# Mutating an antibody Fv against a DUF1364 domain-containing protein

The target was a DUF1364 domain-containing protein, possibly a single domain of it.

Target sequence: MIKSVKIRESARNEACSLRVHPQCQDGETVVFCHLQSNYRGMGFKSPDLFGVYGCNWCHSWLDSGKVDMHDQMRALQETQMKLYEKELIQVK

Starting Fv, numbered sequentially along each chain: VH: EVQLVESGGGLVQPGGSLRLSCAASGFDISKGVMHWVRQAPGKGLEWVASINTKDGSTSYADSVKGRFTISADTSKNTAYLQMNSLRAEDTAVYYCARASVSISSGLGLAYWGQGTLVTVSS VL: DIQMTQSPSSLSASVGDRVTITCRASQSVDNFLAWYQQKPGKAPKLLIYSATSLQSGVPSRFSGSRSGTDFTLTISSLQPEDFATYYCQQLDSLPFTFGQGTKVEIK

Here is the predicted structure of the unmutated complex.
Amino acid sequence: MIKSVKIRESARNEACSLRVHPQCQDGETVVFCHLQSNYRGMGFKSPDLFGVYGCNWCHSWLDSGKVDMHDQMRALQETQMKLYEKELIQVK
Amino acid sequence: EVQLVESGGGLVQPGGSLRLSCAASGFDISKGVMHWVRQAPGKGLEWVASINTKDGSTSYADSVKGRFTISADTSKNTAYLQMNSLRAEDTAVYYCARASVSISSGLGLAYWGQGTLVTVSS
Amino acid sequence: DIQMTQSPSSLSASVGDRVTITCRASQSVDNFLAWYQQKPGKAPKLLIYSATSLQSGVPSRFSGSRSGTDFTLTISSLQPEDFATYYCQQLDSLPFTFGQGTKVEIK
């Protein structure tokens, strides 16, 4: 439902918010990772408000189901604060 | 171009100390994890230590805990391995290694130095 | 610690042969497995990352596969430059353990 190319591209060269894999790295491999959503679950991605900045190592752990909800929530809060600072989301 | 260059190897007596350096170029070591991997003559590869330079956290193989210290100086773009209380079984070529920094690469240690030989002998 | 058991420890093969090397993890490492080639006097070279993905610049005769905790490196048609020692490594959790290696020799 909520989609934004600017939100997805905002991860470029950012710090990894997940920080869960022992190989976690910042920089070029950081992308916008959609969190597991329970919409009908079946092949649909979460809205672009429910994503986190994740490096390739942490993203693979997220996709493997190895990132607990505490770490996902923390990463979501950090990512959303960065989106707010970048003026990609706002409070009217 | 990414490059890793180890130095500081040599001959040392049991109980002695050496400090190895891994000078990095072509990427910023402060963005991720640096590793030391060793290989005894005629033997396989053994992971030794890692440092996440973002938060300073370190990890060590059981065989070296308490004797080796990994560190980094991000202003010099260099990782270090301080080796104390050296034993004959520490004789090996020591490599530094790093995962790729490029989005076009994947989940493996893509960057390796040439290695530096440490010989622990009476 | 996750143990990586590599087999065989050595093999002899001729140019053109299909070569298969296996690596078994003592517990799940998902797809966090890499394969390396090492020639005498040289650093290891990454061949396969993420269990099945070919590293840039590596010939397509190399491939990786996974079945649960069993991983396989295959060389579809062995070339003279492929005589080397091969290692697997799990990169899921510390310590990042290697298999003991497989030496591929000229028959």

All structures and changes in binding described here were predicted by computation, not measured.

## 1. VL Leu94→Phe

VL Leu94, in CDR-L3, rested against target Pro22. With phenylalanine there, the candidate was predicted to bind far more weakly than its parent, the starting design, and was discarded. No reliable model of the complex emerged, but the space beside the proline may have been too small for a rigid aromatic ring.

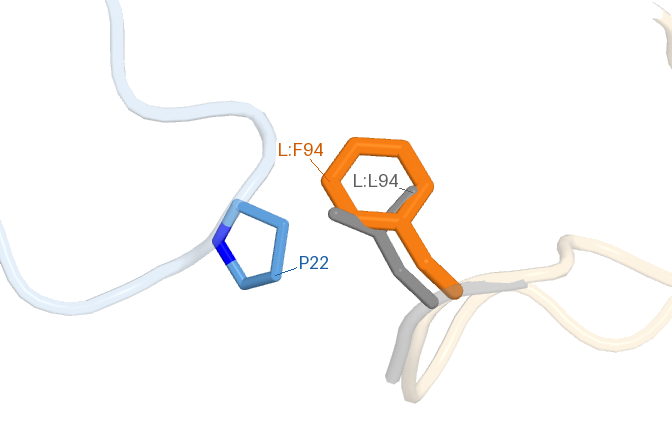
VL Leu94→Phe beside target Pro22, with the old side chain in gray, the new one in orange and the target in blue. These views use one predicted model apiece and draw its polar contacts as dashes; the text follows the consensus of the predictions, so the two can differ.

## 2. VH Ile103→Leu

In CDR-H3, VH Ile103 touched target Glu28 and Thr29 and made a backbone hydrogen bond with Glu28. Leucine left predicted binding about the same, so the parent was kept. The new residue held only the Thr29 contact, suggesting that the interactions with Glu28 contributed little.

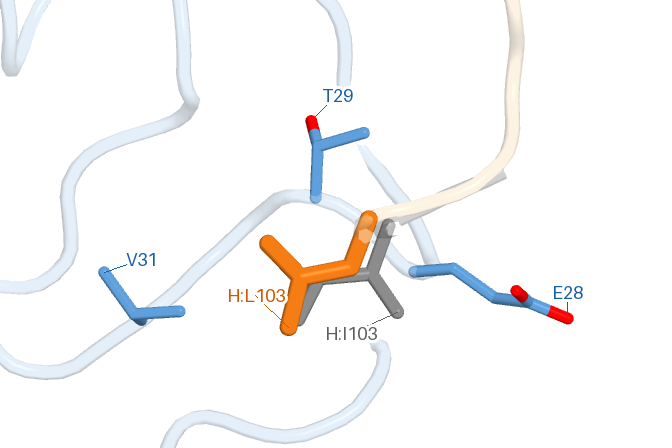
VH Ile103→Leu with target Glu28, Thr29 and Val31.

## 3. VH Gly32→Gln

VH Gly32, in CDR-H1, only grazed target Cys24 and Gln25. Introducing glutamine greatly weakened predicted binding, and glycine stayed. The candidate could not be placed on the target with confidence. Glycine fits cramped spaces and unusual backbone angles, and either property might have been needed here.

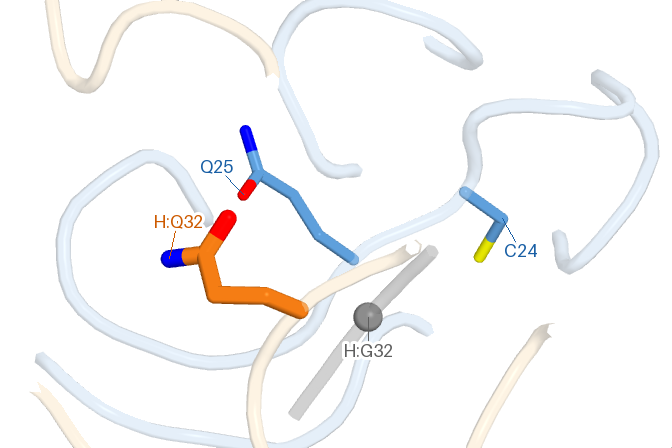
VH Gly32→Gln, laid onto the parent's pose, near target Cys24 and Gln25.

## 4. VH Leu107→Ser

VH Leu107, in CDR-H3, lay against Asn56 and Trp57 on a target helix. The serine candidate was predicted to bind much more weakly and was dropped. Its contacts were uncertain, but a small polar side chain probably could not cover the tryptophan's broad ring as leucine had.

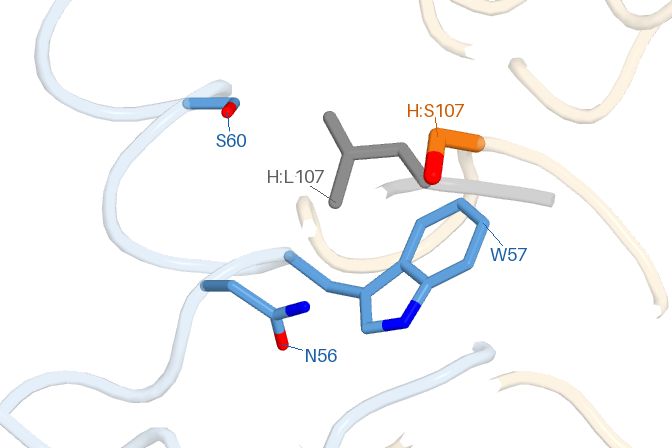
VH Leu107→Ser, overlaid on the parent's pose, with target Asn56, Trp57 and Ser60.

## 5. VL Asp92→Ala

VL Asp92, in CDR-L3, formed a hydrogen bond with target Trp61 and a salt bridge with target Lys66. Predicted binding fell sharply with alanine, so aspartate was retained. No dependable pose was found. A methyl group can neither accept a hydrogen bond nor balance a positive charge, which likely accounted for the loss.

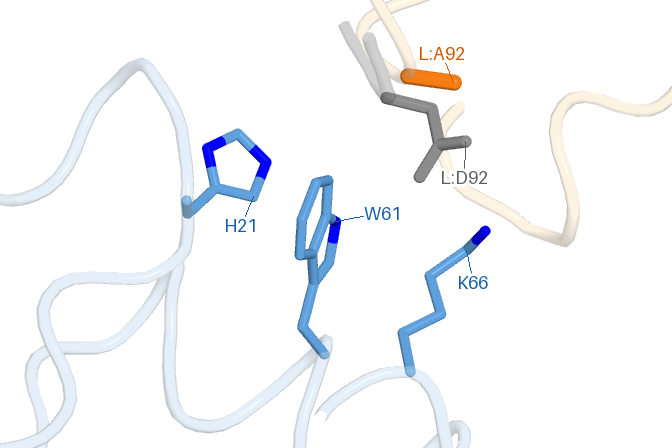
VL Asp92→Ala with target His21, Trp61 and Lys66.

## 6. VH Ser100→His

VH Ser100, in CDR-H3, met target Gln25 through a backbone hydrogen bond. With histidine, the Fv was predicted to bind far more weakly, and the parent stood. The bound arrangement was unresolved. Since the original contact involved the backbone, the bulky ring may have acted indirectly, by crowding the loop out of shape.

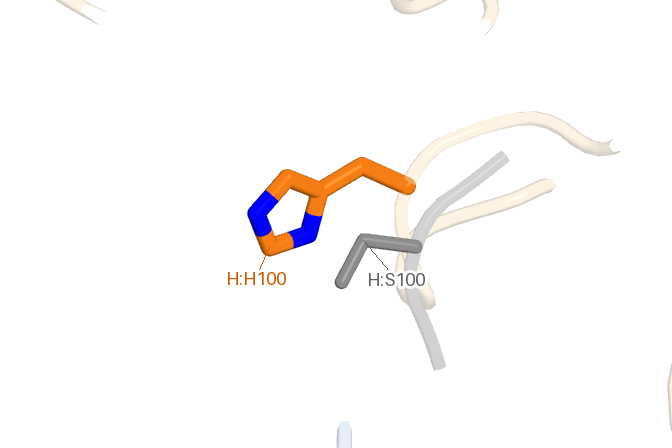
VH Ser100→His on the parent's pose, with no target residue near enough to draw.

## 7. VH Ile103→Met

Methionine replaced VH Ile103, which contacted target Glu28 and Thr29 and shared a backbone hydrogen bond with the former. Predicted binding was essentially unchanged, and isoleucine remained. Methionine touched both residues but lacked the hydrogen bond. The position seemed to accept similarly sized hydrophobic side chains, whether branched or not.

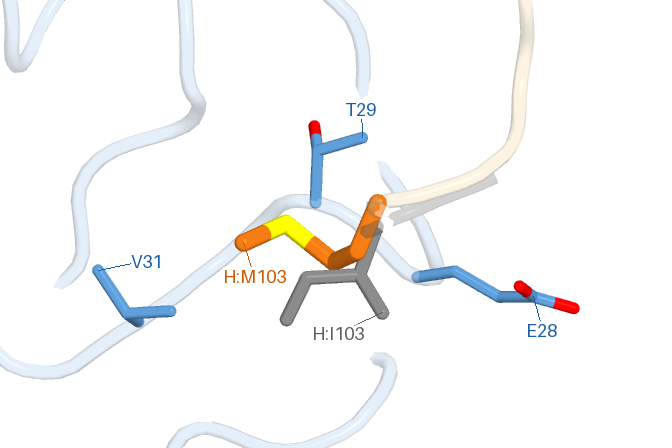
VH Ile103→Met beside target Glu28, Thr29 and Val31.

## 8. VL Asp92→Gln

This mutation put a neutral amide in place of VL Asp92, the partner of target Trp61 and Lys66. The candidate was predicted to bind much more weakly and was set aside. It gave no trustworthy structure. Glutamine can form hydrogen bonds yet fared poorly, as alanine had, so the site probably needed aspartate's charge, its shorter reach, or both.

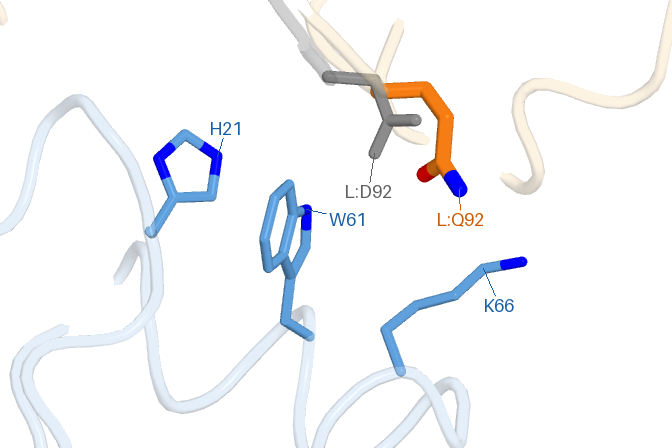
VL Asp92→Gln near target His21, Trp61 and Lys66.

## 9. VH Lys54→Gln

VH Lys54, in CDR-H2, lay against target Cys24 and Asp26 and formed a salt bridge with Asp26. Glutamine brought a large drop in predicted binding and was not adopted. Its position on the target remained uncertain, but removing the positive charge opposite Asp26 was a plausible cause.

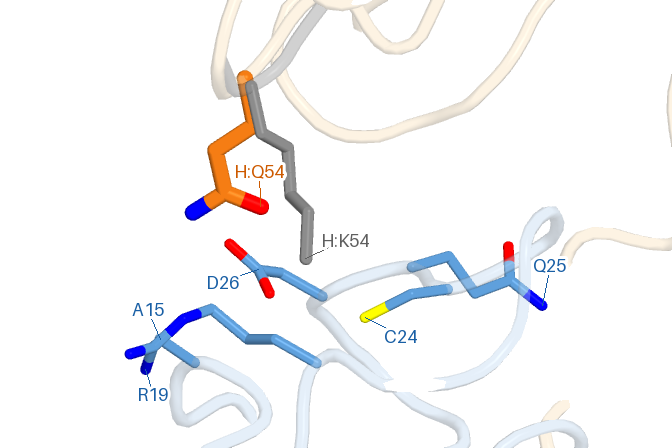
VH Lys54→Gln, laid onto the parent's pose, with target Arg19, Cys24, Gln25 and Asp26.

## 10. VH Val33→Asn

In CDR-H1, VH Val33 sat against target Gln23. The asparagine candidate was predicted to bind far more weakly, so valine stayed. No contacts could be assigned reliably. A polar neighbour does not always call for a polar partner: valine may have supplied a snug wall for Gln23, which already had a hydrogen bond from VH His35.

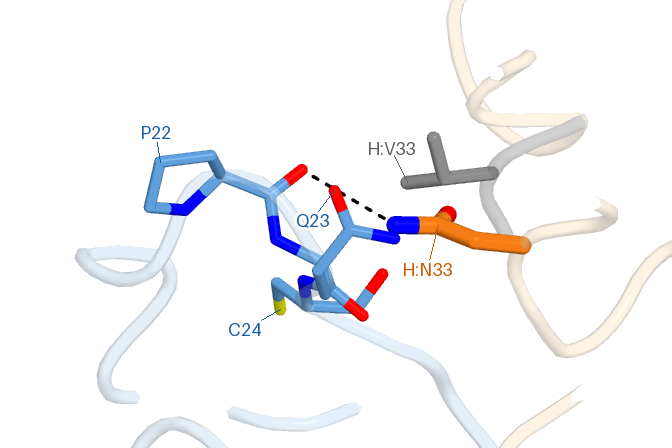
VH Val33→Asn with target Pro22, Gln23 and Cys24.

## 11. VL Phe32→Trp

VL Phe32, in CDR-L1, nestled among target His21, Trp57, Ser60 and Trp61. Much weaker binding was predicted with tryptophan, and the parent was kept. The complex could not be modelled confidently. Although the mutation preserved aromatic character, the larger double ring probably overfilled a site that phenylalanine already fitted closely.

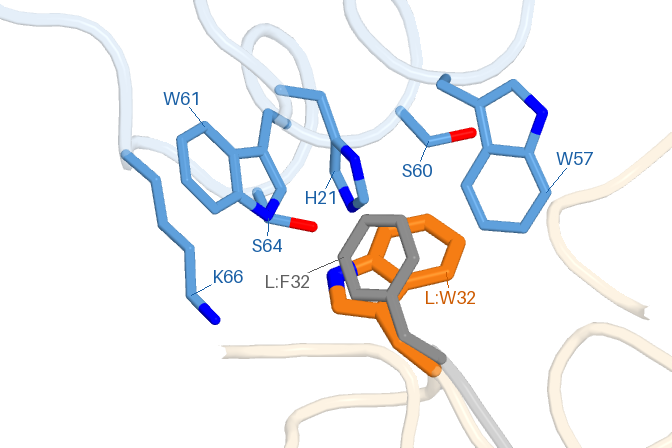
VL Phe32→Trp, overlaid on the parent's pose, among target His21, Trp57, Ser60 and Trp61.

## 12. VH Ser105→Tyr

VH Ser105, in CDR-H3, made only glancing contact with target Asn56. With tyrosine, the Fv was predicted to bind far more weakly, and the mutation was discarded. There was no convincing pose, and serine's slight contact did not explain the loss. The large ring may have collided with the target or rearranged the loop.

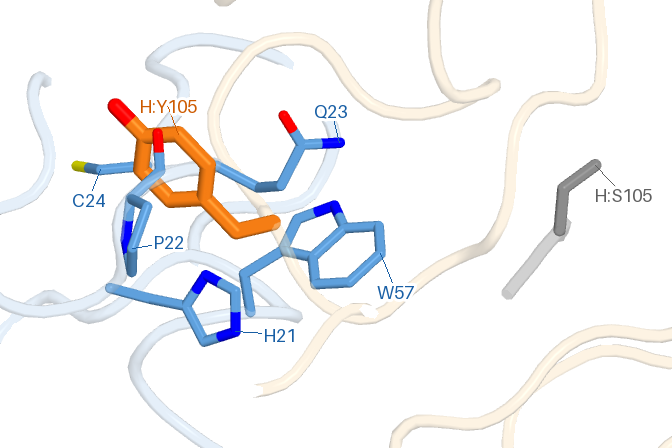
VH Ser105→Tyr on the parent's pose, with target His21, Pro22, Gln23, Cys24 and Trp57.

## 13. VH Val33→Trp

Tryptophan took the place of VH Val33, which touched target Gln23. Predicted binding weakened greatly, leaving the parent unchanged. This candidate also lacked a reliable structure. Taken with the asparagine result, the outcome suggested that the position needed a side chain both compact and nonpolar.

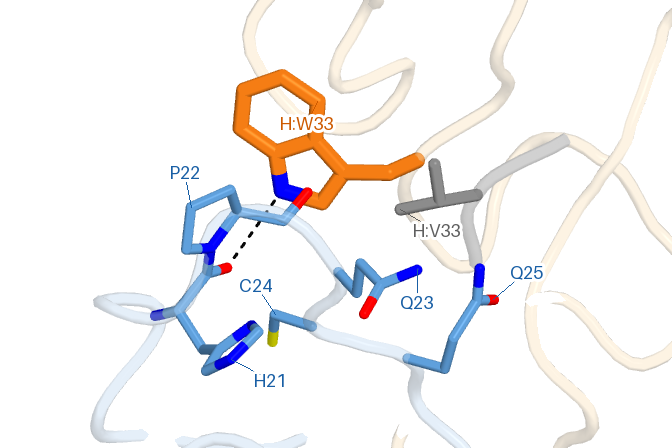
VH Val33→Trp beside the target stretch from His21 to Gln25.

## 14. VH Lys54→His

Histidine replaced VH Lys54, which touched target Cys24 and paired with the charge of Asp26. The candidate was predicted to bind more weakly and was not kept. Histidine leaned on target Arg19 instead of those residues. Elsewhere, VH Arg98 lost its hydrogen bond to target Gln25, and VH Ile103 lost its contact with target Thr29. Shorter than lysine and mostly neutral, histidine probably shared glutamine's inability to sustain the salt bridge.

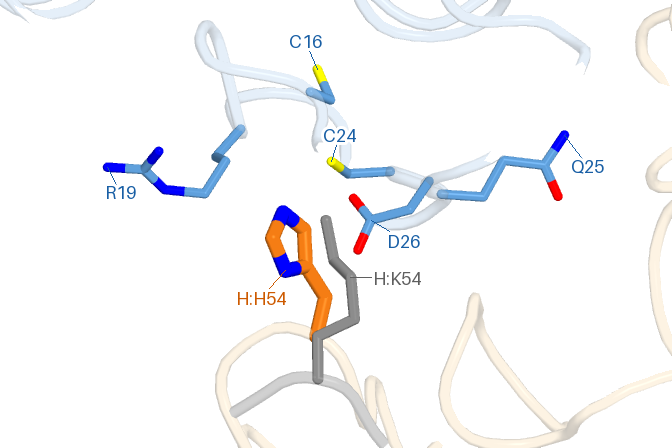
VH Lys54→His with target Cys16, Arg19, Cys24, Gln25 and Asp26.

## 15. VH Lys54→Arg

Arginine replaced VH Lys54, the residue lying against target Cys24 and salt-bridged to Asp26. This candidate was predicted to bind more tightly and became the parent.

Arginine kept lysine's contacts, including the salt bridge, while also touching target Gln25 and donating a hydrogen bond to the Cys24 backbone. VH Asn52 gained its own hydrogen bond to that backbone, although VH His35 lost its packing against target Gln23. Unlike glutamine and histidine, arginine preserved a full positive charge, and its broad guanidinium group offered more hydrogen bond donors than lysine. These gains apparently outweighed any repulsion from nearby target Arg19.

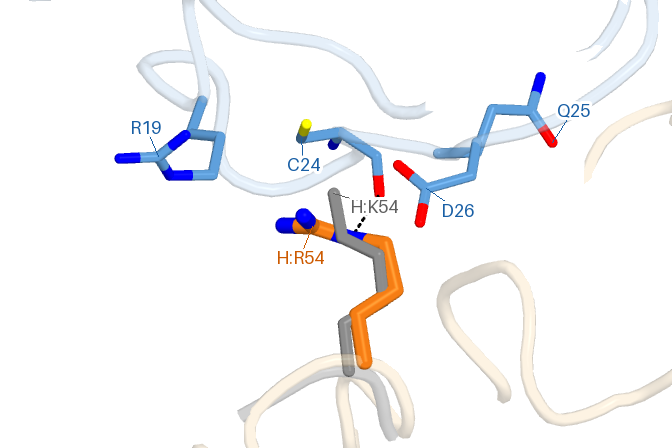
VH Lys54→Arg with target Arg19, Cys24, Gln25 and Asp26.

## 16. VH Ile103→Leu

In the parent carrying VH Arg54, VH Ile103 still touched target Glu28 and Thr29 and had its backbone hydrogen bond with Glu28. Leucine again made no appreciable difference to predicted binding and was not carried forward. Only the Thr29 contact survived, reinforcing the inference that contact with Glu28 was dispensable.

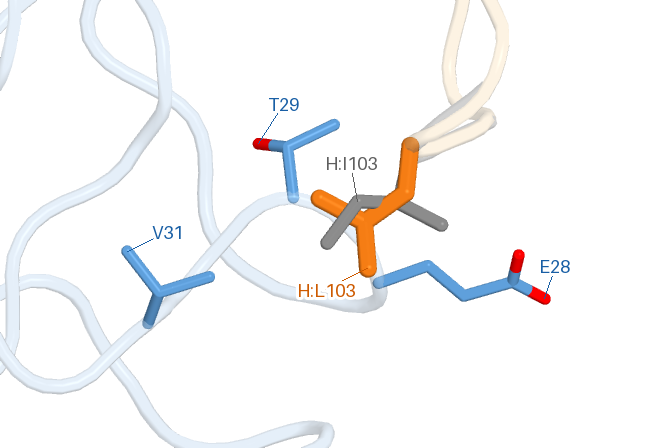
VH Ile103→Leu near target Glu28, Thr29 and Val31.

## 17. VH Ser100→Gly

This mutation removed the side chain of VH Ser100, whose link to the target was a backbone hydrogen bond with Gln25. The Fv was predicted to bind more tightly, and it became the parent, now carrying both VH Arg54 and VH Gly100.

Glycine kept the hydrogen bond, while VH Ile103 lost both its packing and its backbone hydrogen bond with target Glu28. No new contact explained the gain. Glycine may have relieved crowding or backbone strain in CDR-H3, which would also fit the poor result with bulky histidine.

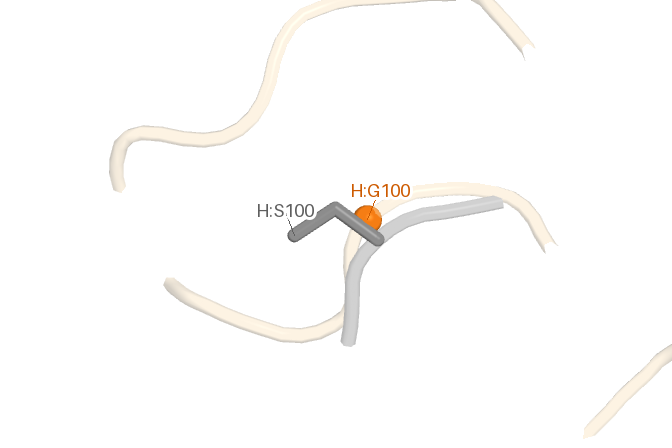
VH Ser100→Gly, with no target residue close enough to be shown.

## 18. VH Ile103→Gly

In this parent, VH Ile103 rested against target Thr29 alone. With glycine, the candidate was predicted to bind far more weakly, so isoleucine was retained. Glycine scarcely reached Thr29, and VH Arg54 lost its packing against target Cys24, although VH His35 regained its packing against Gln23. Since leucine and methionine had been tolerated, the likely need was for enough side chain to cover Thr29 and perhaps steady the loop.

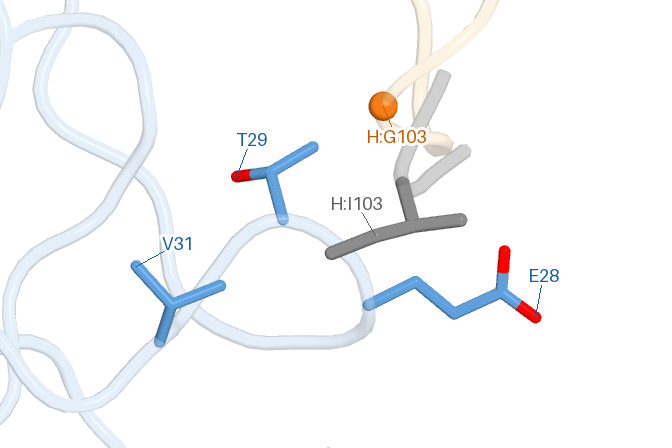
VH Ile103→Gly with target Glu28, Thr29 and Val31.

## The final design

Candidate 17 was the best overall. It combined VH Lys54→Arg with VH Ser100→Gly and was predicted to bind far more tightly than the starting Fv. In its confidently modelled interface, VH Arg54 lay against target Arg19 as well as Cys24, Gln25 and Asp26.

Final sequence: VH: EVQLVESGGGLVQPGGSLRLSCAASGFDISKGVMHWVRQAPGKGLEWVASINTRDGSTSYADSVKGRFTISADTSKNTAYLQMNSLRAEDTAVYYCARAGVSISSGLGLAYWGQGTLVTVSS VL: DIQMTQSPSSLSASVGDRVTITCRASQSVDNFLAWYQQKPGKAPKLLIYSATSLQSGVPSRFSGSRSGTDFTLTISSLQPEDFATYYCQQLDSLPFTFGQGTKVEIK

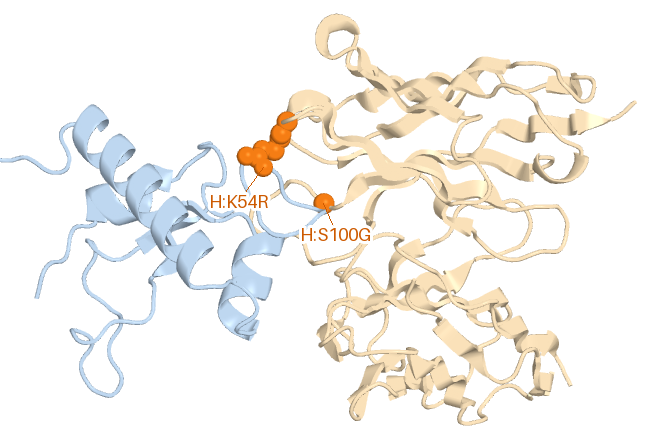
The whole final complex, with the target in pale blue, the binder in pale orange and the side chains that differ from the start as orange spheres.

## What this target wants from a binder

Along the target loop from His21 to Asp26, the predictions favored a close fit supported by hydrogen bonds and a salt bridge. VH position 54 did best with a long, positively charged side chain facing Asp26, arginine ahead of lysine. Modestly sized nonpolar residues suited the neighbouring sites, with VH Val33 against Gln23 and VL Leu94 against Pro22. VH Lys31, His35, Asn52 and Arg98, along with VL Leu91 and Phe96, also held this loop, though none was mutated to test its importance.

On the target helix bearing Trp57 and Trp61, the predictions favored hydrophobic cover from VL Phe32 and VH Leu107, with the acidic VL Asp92 engaging Trp61 and nearby Lys66. In CDR-H3, they favored glycine at VH position 100 and a medium-sized hydrophobic residue at VH position 103, against target Thr29.

The mutations to avoid were those that neutralized either salt bridge, made VH Val33 or Leu107 polar, or stripped the side chain from VH Ile103. Added bulk was also disfavored at VH positions 32, 33, 100 and 105 and at VL positions 32 and 94, even where the original residue hardly met the target.